# Side-chain swaps in a nanobody against a helix-turn-helix protein

The target was a helix-turn-helix domain protein from Planctomycetia, of which the sequence used may be a single domain. Its site was a largely helical hydrophobic patch bordered by arginines and loops.

Target sequence: MQNQARSNVLLVNAREAATMLAVSPRKLWAMTFEETPSLPYVRCGRLVRYSPNDLRRWIDVQRKGGDNDE

Starting nanobody (VHH) sequence: QVQLQESGGGLVQAGGSLRLSCAASGSTLGIILMGWYRQAPGKQRELLASIFGAGVFIYADSVKDRFTISRDNAKNTVYLQINSLKPEDTAVYYCNSIYRKRSSNLKDYWGQGTQVTVSS

Here is the predicted structure of the unmutated complex.
Amino acid sequence: MQNQARSNVLLVNAREAATMLAVSPRKLWAMTFEETPSLPYVRCGRLVRYSPNDLRRWIDVQRKGGDNDE
Amino acid sequence: QVQLQESGGGLVQAGGSLRLSCAASGSTLGIILMGWYRQAPGKQRELLASIFGAGVFIYADSVKDRFTISRDNAKNTVYLQINSLKPEDTAVYYCNSIYRKRSSNLKDYWGQGTQVTVSS
């Protein structure tokens, strides 16, 4: 055990990340691989994983620029 | 429309503890993230902790050992337990929530803040 038992989630899978950002899996894929700036990810073998800190940072960028469209 | 109602602030002696609460009300189904920030006079607003709807937590390094964020899923309420309080923790503590509507961009709402004052 490395000190951060219950509060630590180091990485989440793509489905979890999409749910956390409330976007479709297809949109998450586009954010990761098609859009600029891209959503940071970690490749674990064939798997794509996301850091919650990076997801949090992505949200911060989006809310700063996204309030014009009701 | 969402309203955030903070509570639990106040005056406390050094070494003490407080539990801050933030209840979200109104149209809450689109909430994807809630969190706590603080701002002391003359300092920048500082993220303390965030919690996603799926229960994923994030803490700032400076407070990880003393602060604990939690959520009551049924009430759309998040809590910040703040222990071993020091005078340097004196600040206004703000609750924030992030919403995603179906096809809209993200929106955020802030509470009015609750004062925490730690005396020696």
């Amino acid at each position: 055990m490395q000190n951060q038992a219950r509060s630590n989630v180091l990485l989440v899978n793509a489905r979890e990340a999409a749910t956390m950002l409330a976007v479709s899996p297809r949109k998450l894929w586009a954010m990761t691989f098609e859009e600029t700036p891209s959503l940071p990810y970690v490749r674990c073998g064939r798997l794509v994983r996301y850091s919650p800190n990076d997801l949090r940072r992505w949200i911060d960028v989006q809310r700063k620029g996204g309030d014009n469209d009701e | 429309q969402v309203q955030l109602q903070e509570s639990g602030g106040g005056l406390v002696q050094a070494g003490g503890s407080l539990r801050l609460s933030c209840a979200a009300s109104g149209s809450t189904l689109g909430i994807i993230l809630m969190g706590w920030y603080r701002q002391a006079p003359g300092k920048q607003r500082e993220l303390l902790a965030s919690i996603f709807g799926a229960g994923v937590f994030i803490y700032a390094d400076s407070v990880k050992d003393r602060f604990t964020i939690s959520r009551d899923n049924a009430k759309n309420t998040v809590y910040l337990q703040i222990n071993s309080l020091k005078p340097e923790d004196t600040a206004v503590y703000y609750c924030n929530s992030i919403y995603r509507k179906r096809s809209s961009n993200l929106k955020d709402y802030w509470g009015q803040g609750t004062q925490v004052t730690v005396s020696s």

Numbering runs sequentially along each chain and follows no antibody scheme. All structures and changes in binding described here were predicted, and none was measured.

At the start, binder I32, L33, F52, V56, I98 and L106 covered the patch around target M20, L21, P52 and I59. Target R56 hydrogen-bonded to binder Y37 and S50, while target R63 engaged binder Y37, N96 and D108. Each variant was compared with the working design, the best obtained up to that point.

## S to T at position 104

Against the target, S to T at position 104 made for an essentially unchanged binder in the prediction. This CDR3 serine had only grazed target D69, and threonine found no lasting partner, so its extra methyl group probably had little to act on. The swap was not kept.

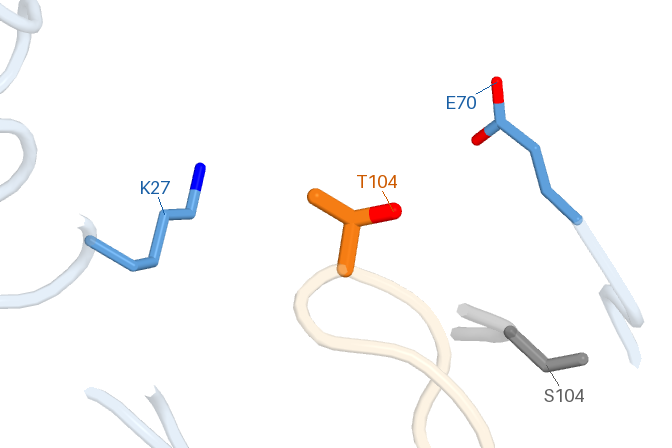
S to T at position 104 near target K27 and E70, with the old binder laid onto the new pose (old side chain gray, new orange, target blue). Throughout, dashed lines are the polar contacts of just the one model drawn; the text counts only contacts that most of the models share.

## S to N at position 50 and L to T at position 106

The predicted interaction between the target and this variant suffered. Binder S50 had hydrogen-bonded to target R56, and binder L106 had rested against target I59, Q62 and R63. The variant could not be placed reliably and was dropped. Either the longer asparagine or the less hydrophobic threonine could have been responsible.

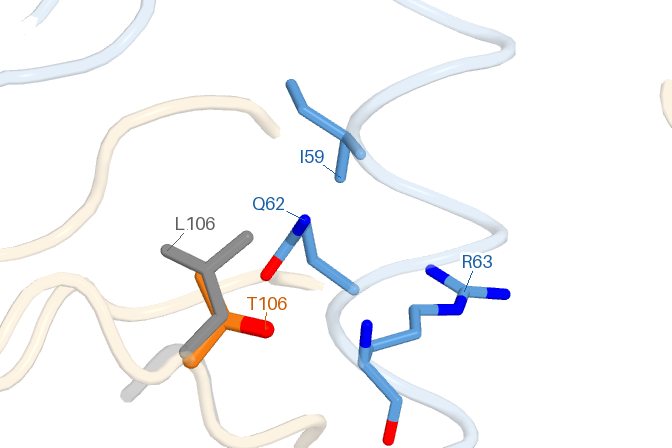
L to T at position 106, laid onto the earlier pose beside target I59, Q62 and R63.

## I to V at position 98 and D to T at position 108

With these swaps, the binder was expected to bind about as tightly. Valine kept isoleucine's contact with target I59 but no longer reached target R63. Threonine still touched that arginine without aspartate's salt bridge, suggesting that the charge pair was dispensable. Neither swap was kept.

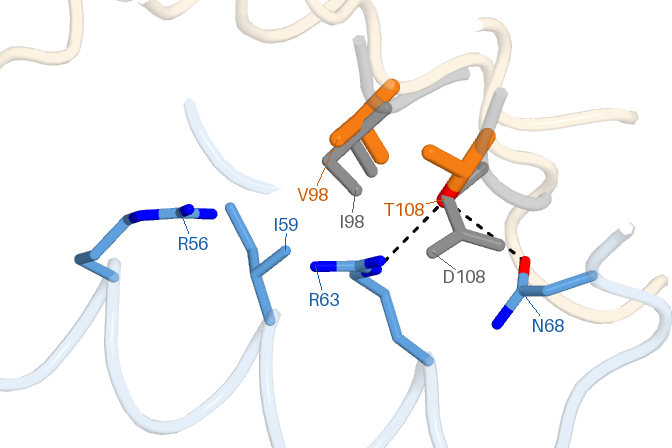
I to V at position 98 and D to T at position 108, with target R56, I59 and R63.

## I to T at position 32 and Y to G at position 59

Against the target, this pair made for a far worse predicted binder, and it was discarded. Binder I32 had lain against target L21, A22 and I59, and binder Y59 against target S7. No dependable pose emerged. Both swaps removed nonpolar surface, and glycine may also have loosened the backbone.

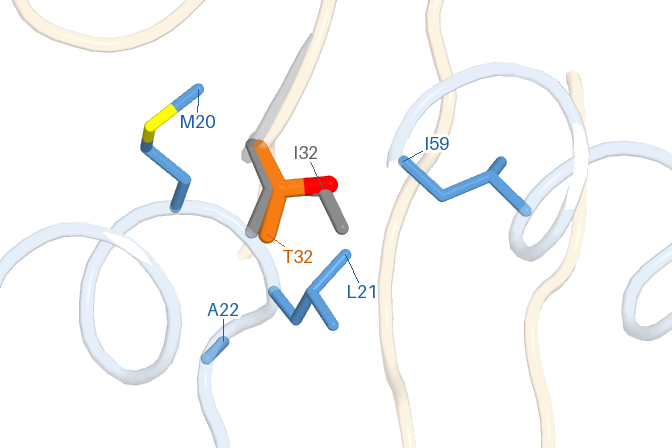
I to T at position 32, laid onto the earlier pose beside target L21, A22 and I59.

## F to T at position 52

The modelled interaction between the target and the T52 variant suffered greatly. The binder's phenylalanine had spanned target M20 and I59, and without it no convincing complex formed. Threonine was probably too small and polar to cover that surface. F52 stayed, and this single swap marked it as a likely anchor.

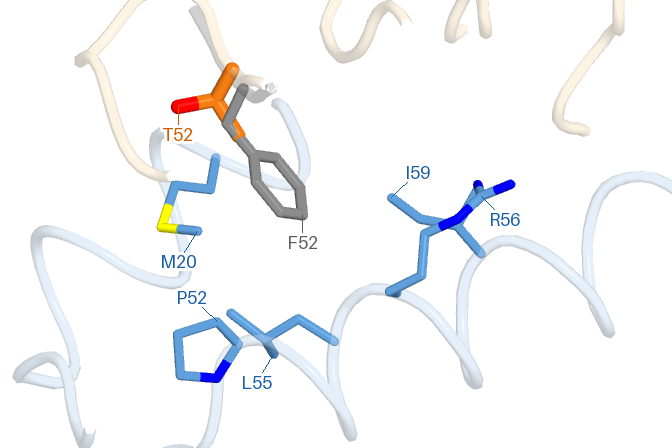
F to T at position 52, laid onto the earlier pose beside target M20, L55 and I59.

## I to R at position 32 and F to Y at position 52

With R32 and Y52, the binder was expected to bind far less tightly. The original residues had together covered target M20, L21, A22 and I59, whereas the variant had no trustworthy placement. Burying either a charge or a hydroxyl on this patch could have been costly. Both swaps were rejected.

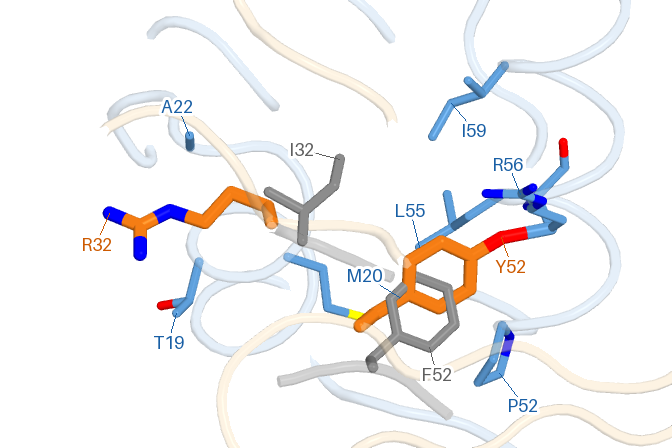
I to R at position 32 and F to Y at position 52, with target M20, A22 and I59.

## S to G at position 50

Against the target, glycine at position 50 made for a much poorer binder in the prediction. It removed the hydroxyl available to bond with target R56, and the pose became uncertain. That bond probably mattered, although added backbone flexibility may have contributed. Serine was retained.

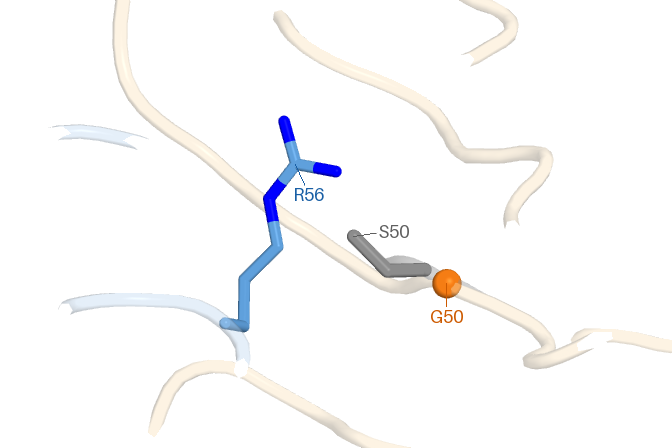
S to G at position 50, with target R56.

## F to N at position 57 and I to Y at position 58

The computed interaction between the target and this variant weakened. Binder F57 had touched target R6 and S7, and binder I58 had met target P52, N53 and R56. With no reliable new pose, losing one ring and crowding in another remained equally plausible causes. The pair was set aside.

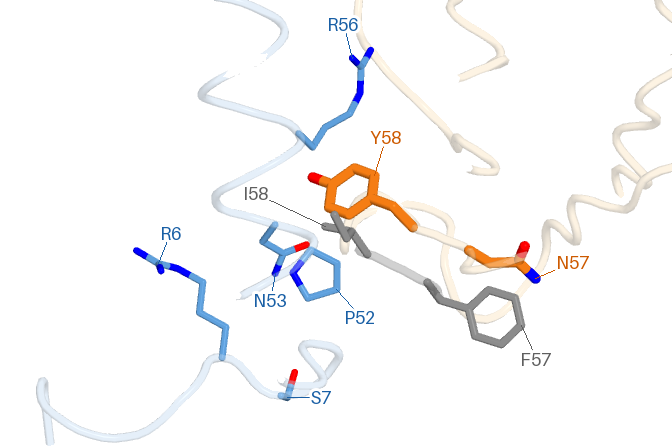
F to N at position 57 and I to Y at position 58, with target R6, S7, P52, N53 and R56.

## G to A at position 53 and I to V at position 58

With A53 and V58, the binder was expected to bind more tightly, and both entered the working design. Binder position 53 had no persistent target contact before or after. Valine kept isoleucine's contacts with target P52 and R56, though not N53 in this model. Nearby, binder F52 gained target L55 and R56, and binder L47 also reached that arginine. Alanine may have stiffened CDR2, or valine may have let it settle closer.

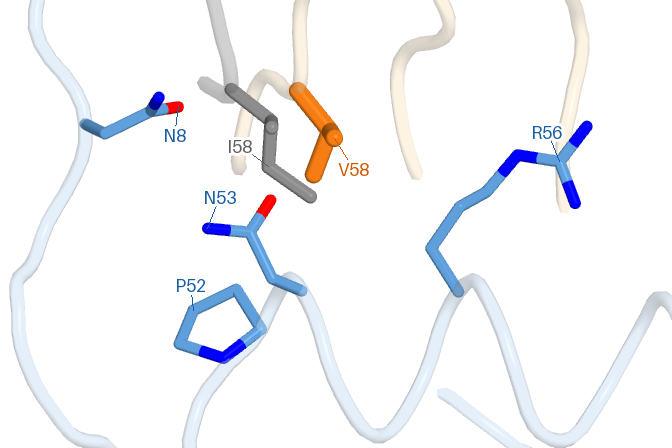
I to V at position 58, with target P52, N53 and R56.

## V to P at position 56

Against the target, proline at position 56 made for a better predicted binder, and it was carried forward. Like valine, it sat against target V9, M20 and P52, while binder A54 newly reached target M20. Proline restricts the backbone, so it may have held the CDR2 turn in a suitable shape while preserving nonpolar contact.

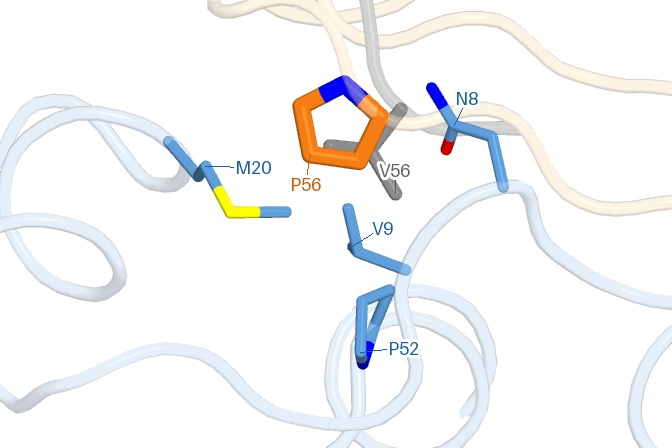
V to P at position 56, with target V9, M20 and P52.

## I to L at position 98

The predicted interaction between the target and the L98 variant suffered, so isoleucine stayed. Leucine still touched target I59 and R63, but the binder shifted. Binder L33 lost target I59, and binder R100 lost both target V23 and its bond to the backbone of target L21. Since valine had been tolerated in a pair, branching at the beta carbon may have suited this position.

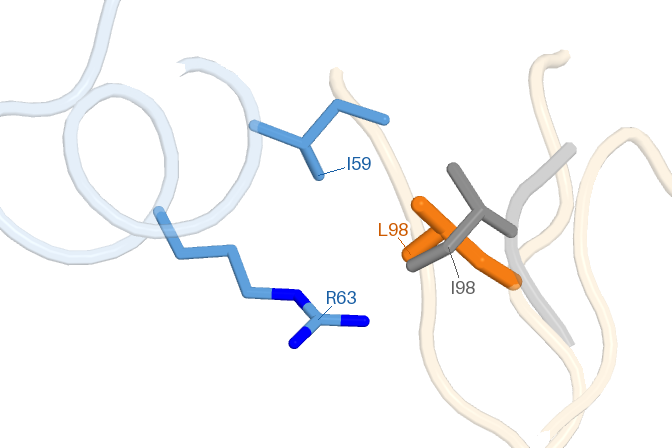
I to L at position 98, with target I59 and R63.

## V to I at position 58 and N to P at position 105

With these swaps, the binder was expected to bind about as tightly, and neither was adopted. Valine and isoleucine both met target P52, N53 and R56 in this comparison, and binder position 105 had no stable partner either way. The harmless return of isoleucine hinted that binder A53 had driven the earlier gain, although the accompanying proline left this unproven.

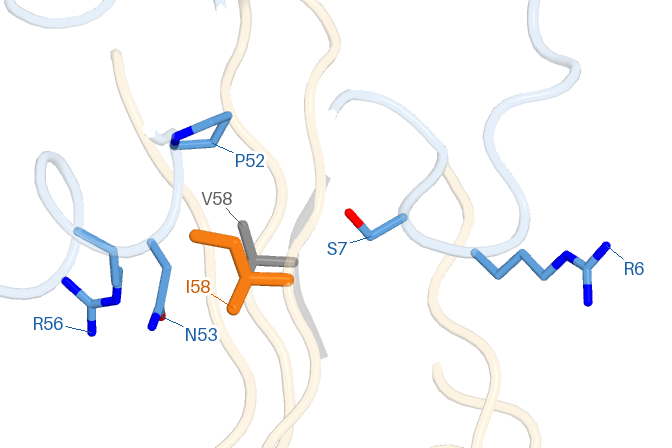
V to I at position 58, with target P52, N53 and R56.

## S to Y at position 50 and I to D at position 98

Against the target, these swaps made for a far worse binder in the model, and they were discarded. No credible pose was found. Tyrosine may have been too bulky where serine had bonded to target R56, and aspartate put a charge where isoleucine had lain against target I59 and R63.

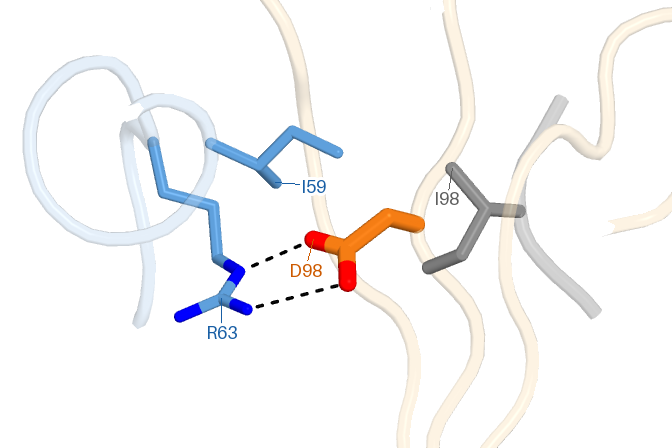
I to D at position 98, with target I59 and R63.

## S to D at position 103 and L to I at position 106

The predicted interaction between the target and this variant benefited, and both swaps joined the working design. Binder S103 had lacked a steady partner. Aspartate formed a backbone-to-backbone hydrogen bond with target A22, bonded to the backbone and side chain of target S24, and lay against target V23 and K27. Isoleucine kept leucine's contacts with target I59 and Q62.

Elsewhere, binder R100 gained a hydrogen bond to target Q62, and the backbones of binder K64 and F67 bonded to target R6. Aspartate readily accepts hydrogen bonds near the start of a helix, which made it the likelier contributor, but neither swap was tested alone.

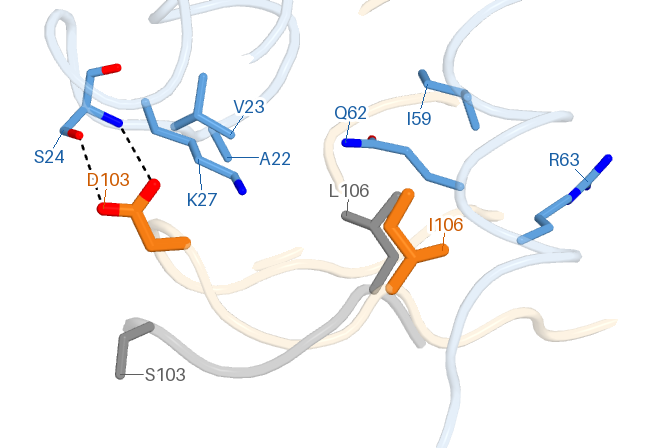
S to D at position 103 and L to I at position 106, with target A22, V23, S24, K27, I59 and Q62.

## S to D at position 104

With D104, the binder was expected to bind about as tightly, and the working design stood. Serine had brushed target E70, whereas aspartate held no contact. The backbone bonds from binder K64 and F67 to target R6 disappeared, suggesting that they contributed little.

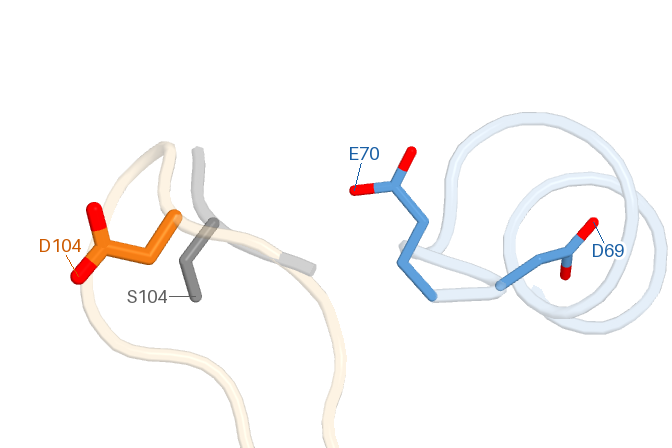
S to D at position 104, with target D69 and E70.

## K to R at position 107

Against the target, arginine at position 107 made for an effectively unchanged binder in the prediction. Neither side chain engaged the target consistently, and the positive charge was conserved, which probably explained the tolerance. Lysine was retained.

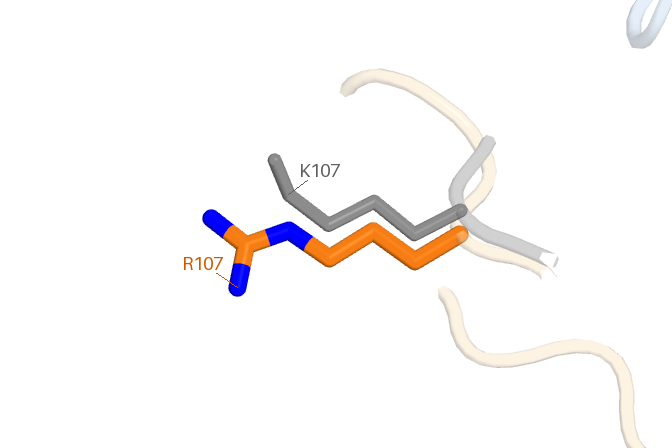
K to R at position 107, with no target residue close enough to be drawn.

## N to T at position 105

The modelled interaction between the target and the T105 variant suffered badly, and the swap was rejected. Asparagine had only skimmed target E70, and threonine had no lasting contact. The binder moved, separating its P56 from target V9 and its Y59 and K64 from target R6. Local contacts did not explain so large an effect. Beta-branched threonine may have reshaped CDR3 in a way that proline had not.

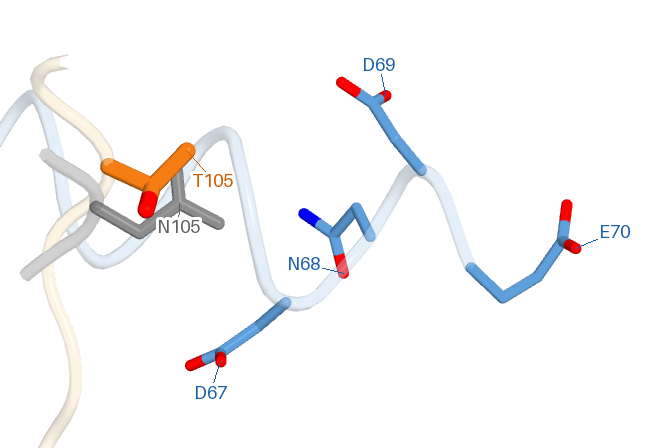
N to T at position 105, with target D67, N68, D69 and E70.

## N to R at position 105 and D to T at position 108

With R105 and T108, the binder was expected to bind roughly as tightly, and neither was kept. Arginine exchanged asparagine's glancing contact with target E70 for similar ones with target G66 and D67. Threonine only brushed target R63 and D69, and binder Y37 lost its bond to that arginine. The salt bridge again appeared dispensable, although a new contact between binder I106 and target D67 may have compensated.

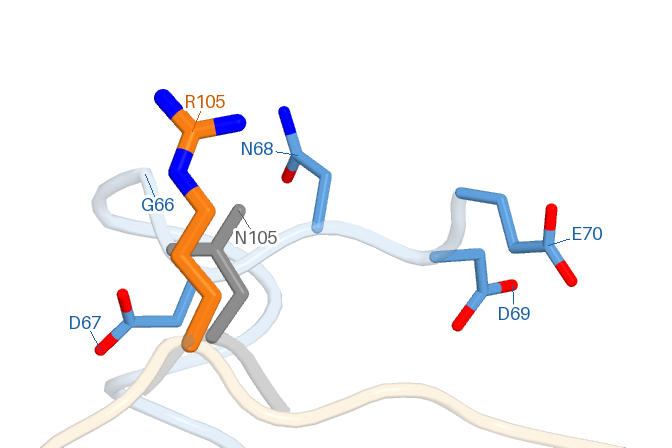
N to R at position 105, with target G66, D67 and E70.

## K to I at position 101

Against the target, isoleucine at position 101 made for a far worse predicted binder, so lysine stayed. Lysine had scarcely reached target A22, and isoleucine had no steady partner. Among other changes, binder L33 lost target I59, and bonding to target R6 was rearranged. These contacts did not account for the size of the loss, which might have reflected an altered CDR3 shape.

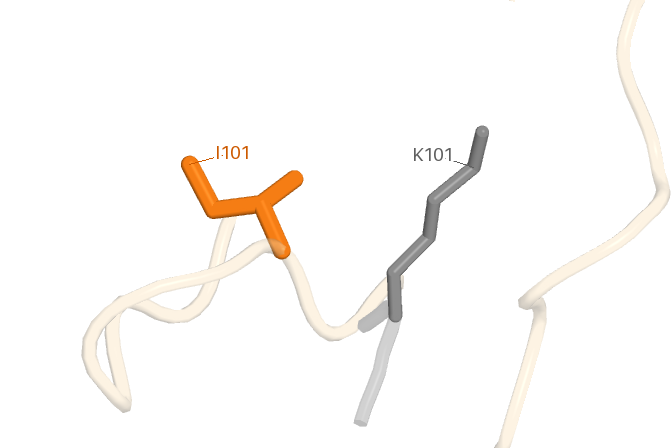
K to I at position 101, with the old binder laid onto the new pose and no target residue close enough to be drawn.

## The final design and what the target favored

The best design carried G to A at position 53, V to P at position 56, I to V at position 58, S to D at position 103 and L to I at position 106. It was predicted to bind far better than the starting nanobody, and its interface was modelled with moderate confidence.

Final sequence: QVQLQESGGGLVQAGGSLRLSCAASGSTLGIILMGWYRQAPGKQRELLASIFAAGPFVYADSVKDRFTISRDNAKNTVYLQINSLKPEDTAVYYCNSIYRKRDSNIKDYWGQGTQVTVSS

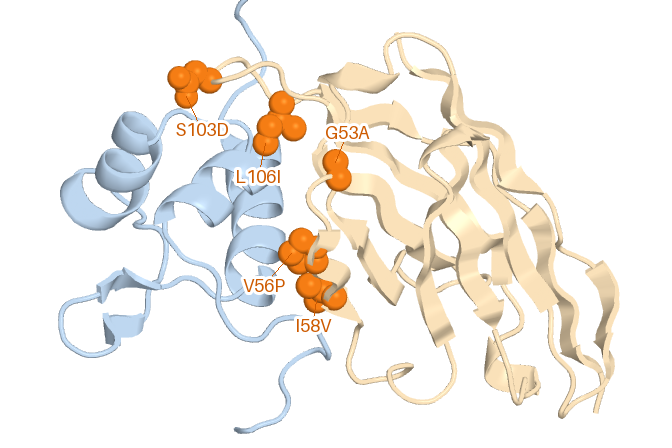
The final complex, with the target pale blue, the binder pale orange and the side chains that differ from the start as orange spheres.

The predictions favored a hydrophobic cover over target M20, L21 and I59. On the binder, this meant phenylalanine at position 52, a beta-branched aliphatic residue at 98 and, on the evidence of paired swaps, aliphatic residues at 32 and 106. Beside this core, they favored a small hydrogen-bonding serine at binder position 50, facing target R56. The salt bridge from binder D108 to target R63 seemed to matter less.

Predicted gains came with proline at binder position 56, with alanine at 53 alongside valine at 58, and with aspartate at 103 alongside isoleucine at 106. These results suggested a preference for a restrained CDR2 and for a CDR3 that hydrogen-bonds to the target loop from A22 to S24. Binder positions 104 and 107 tolerated the swaps tried.

The changes to avoid, according to the predictions, were polar or charged groups in the hydrophobic core, replacement of binder S50, and leucine at binder position 98. Isoleucine at 101 and threonine at 105 were also strongly disfavored, even though those binder positions hardly touched the target.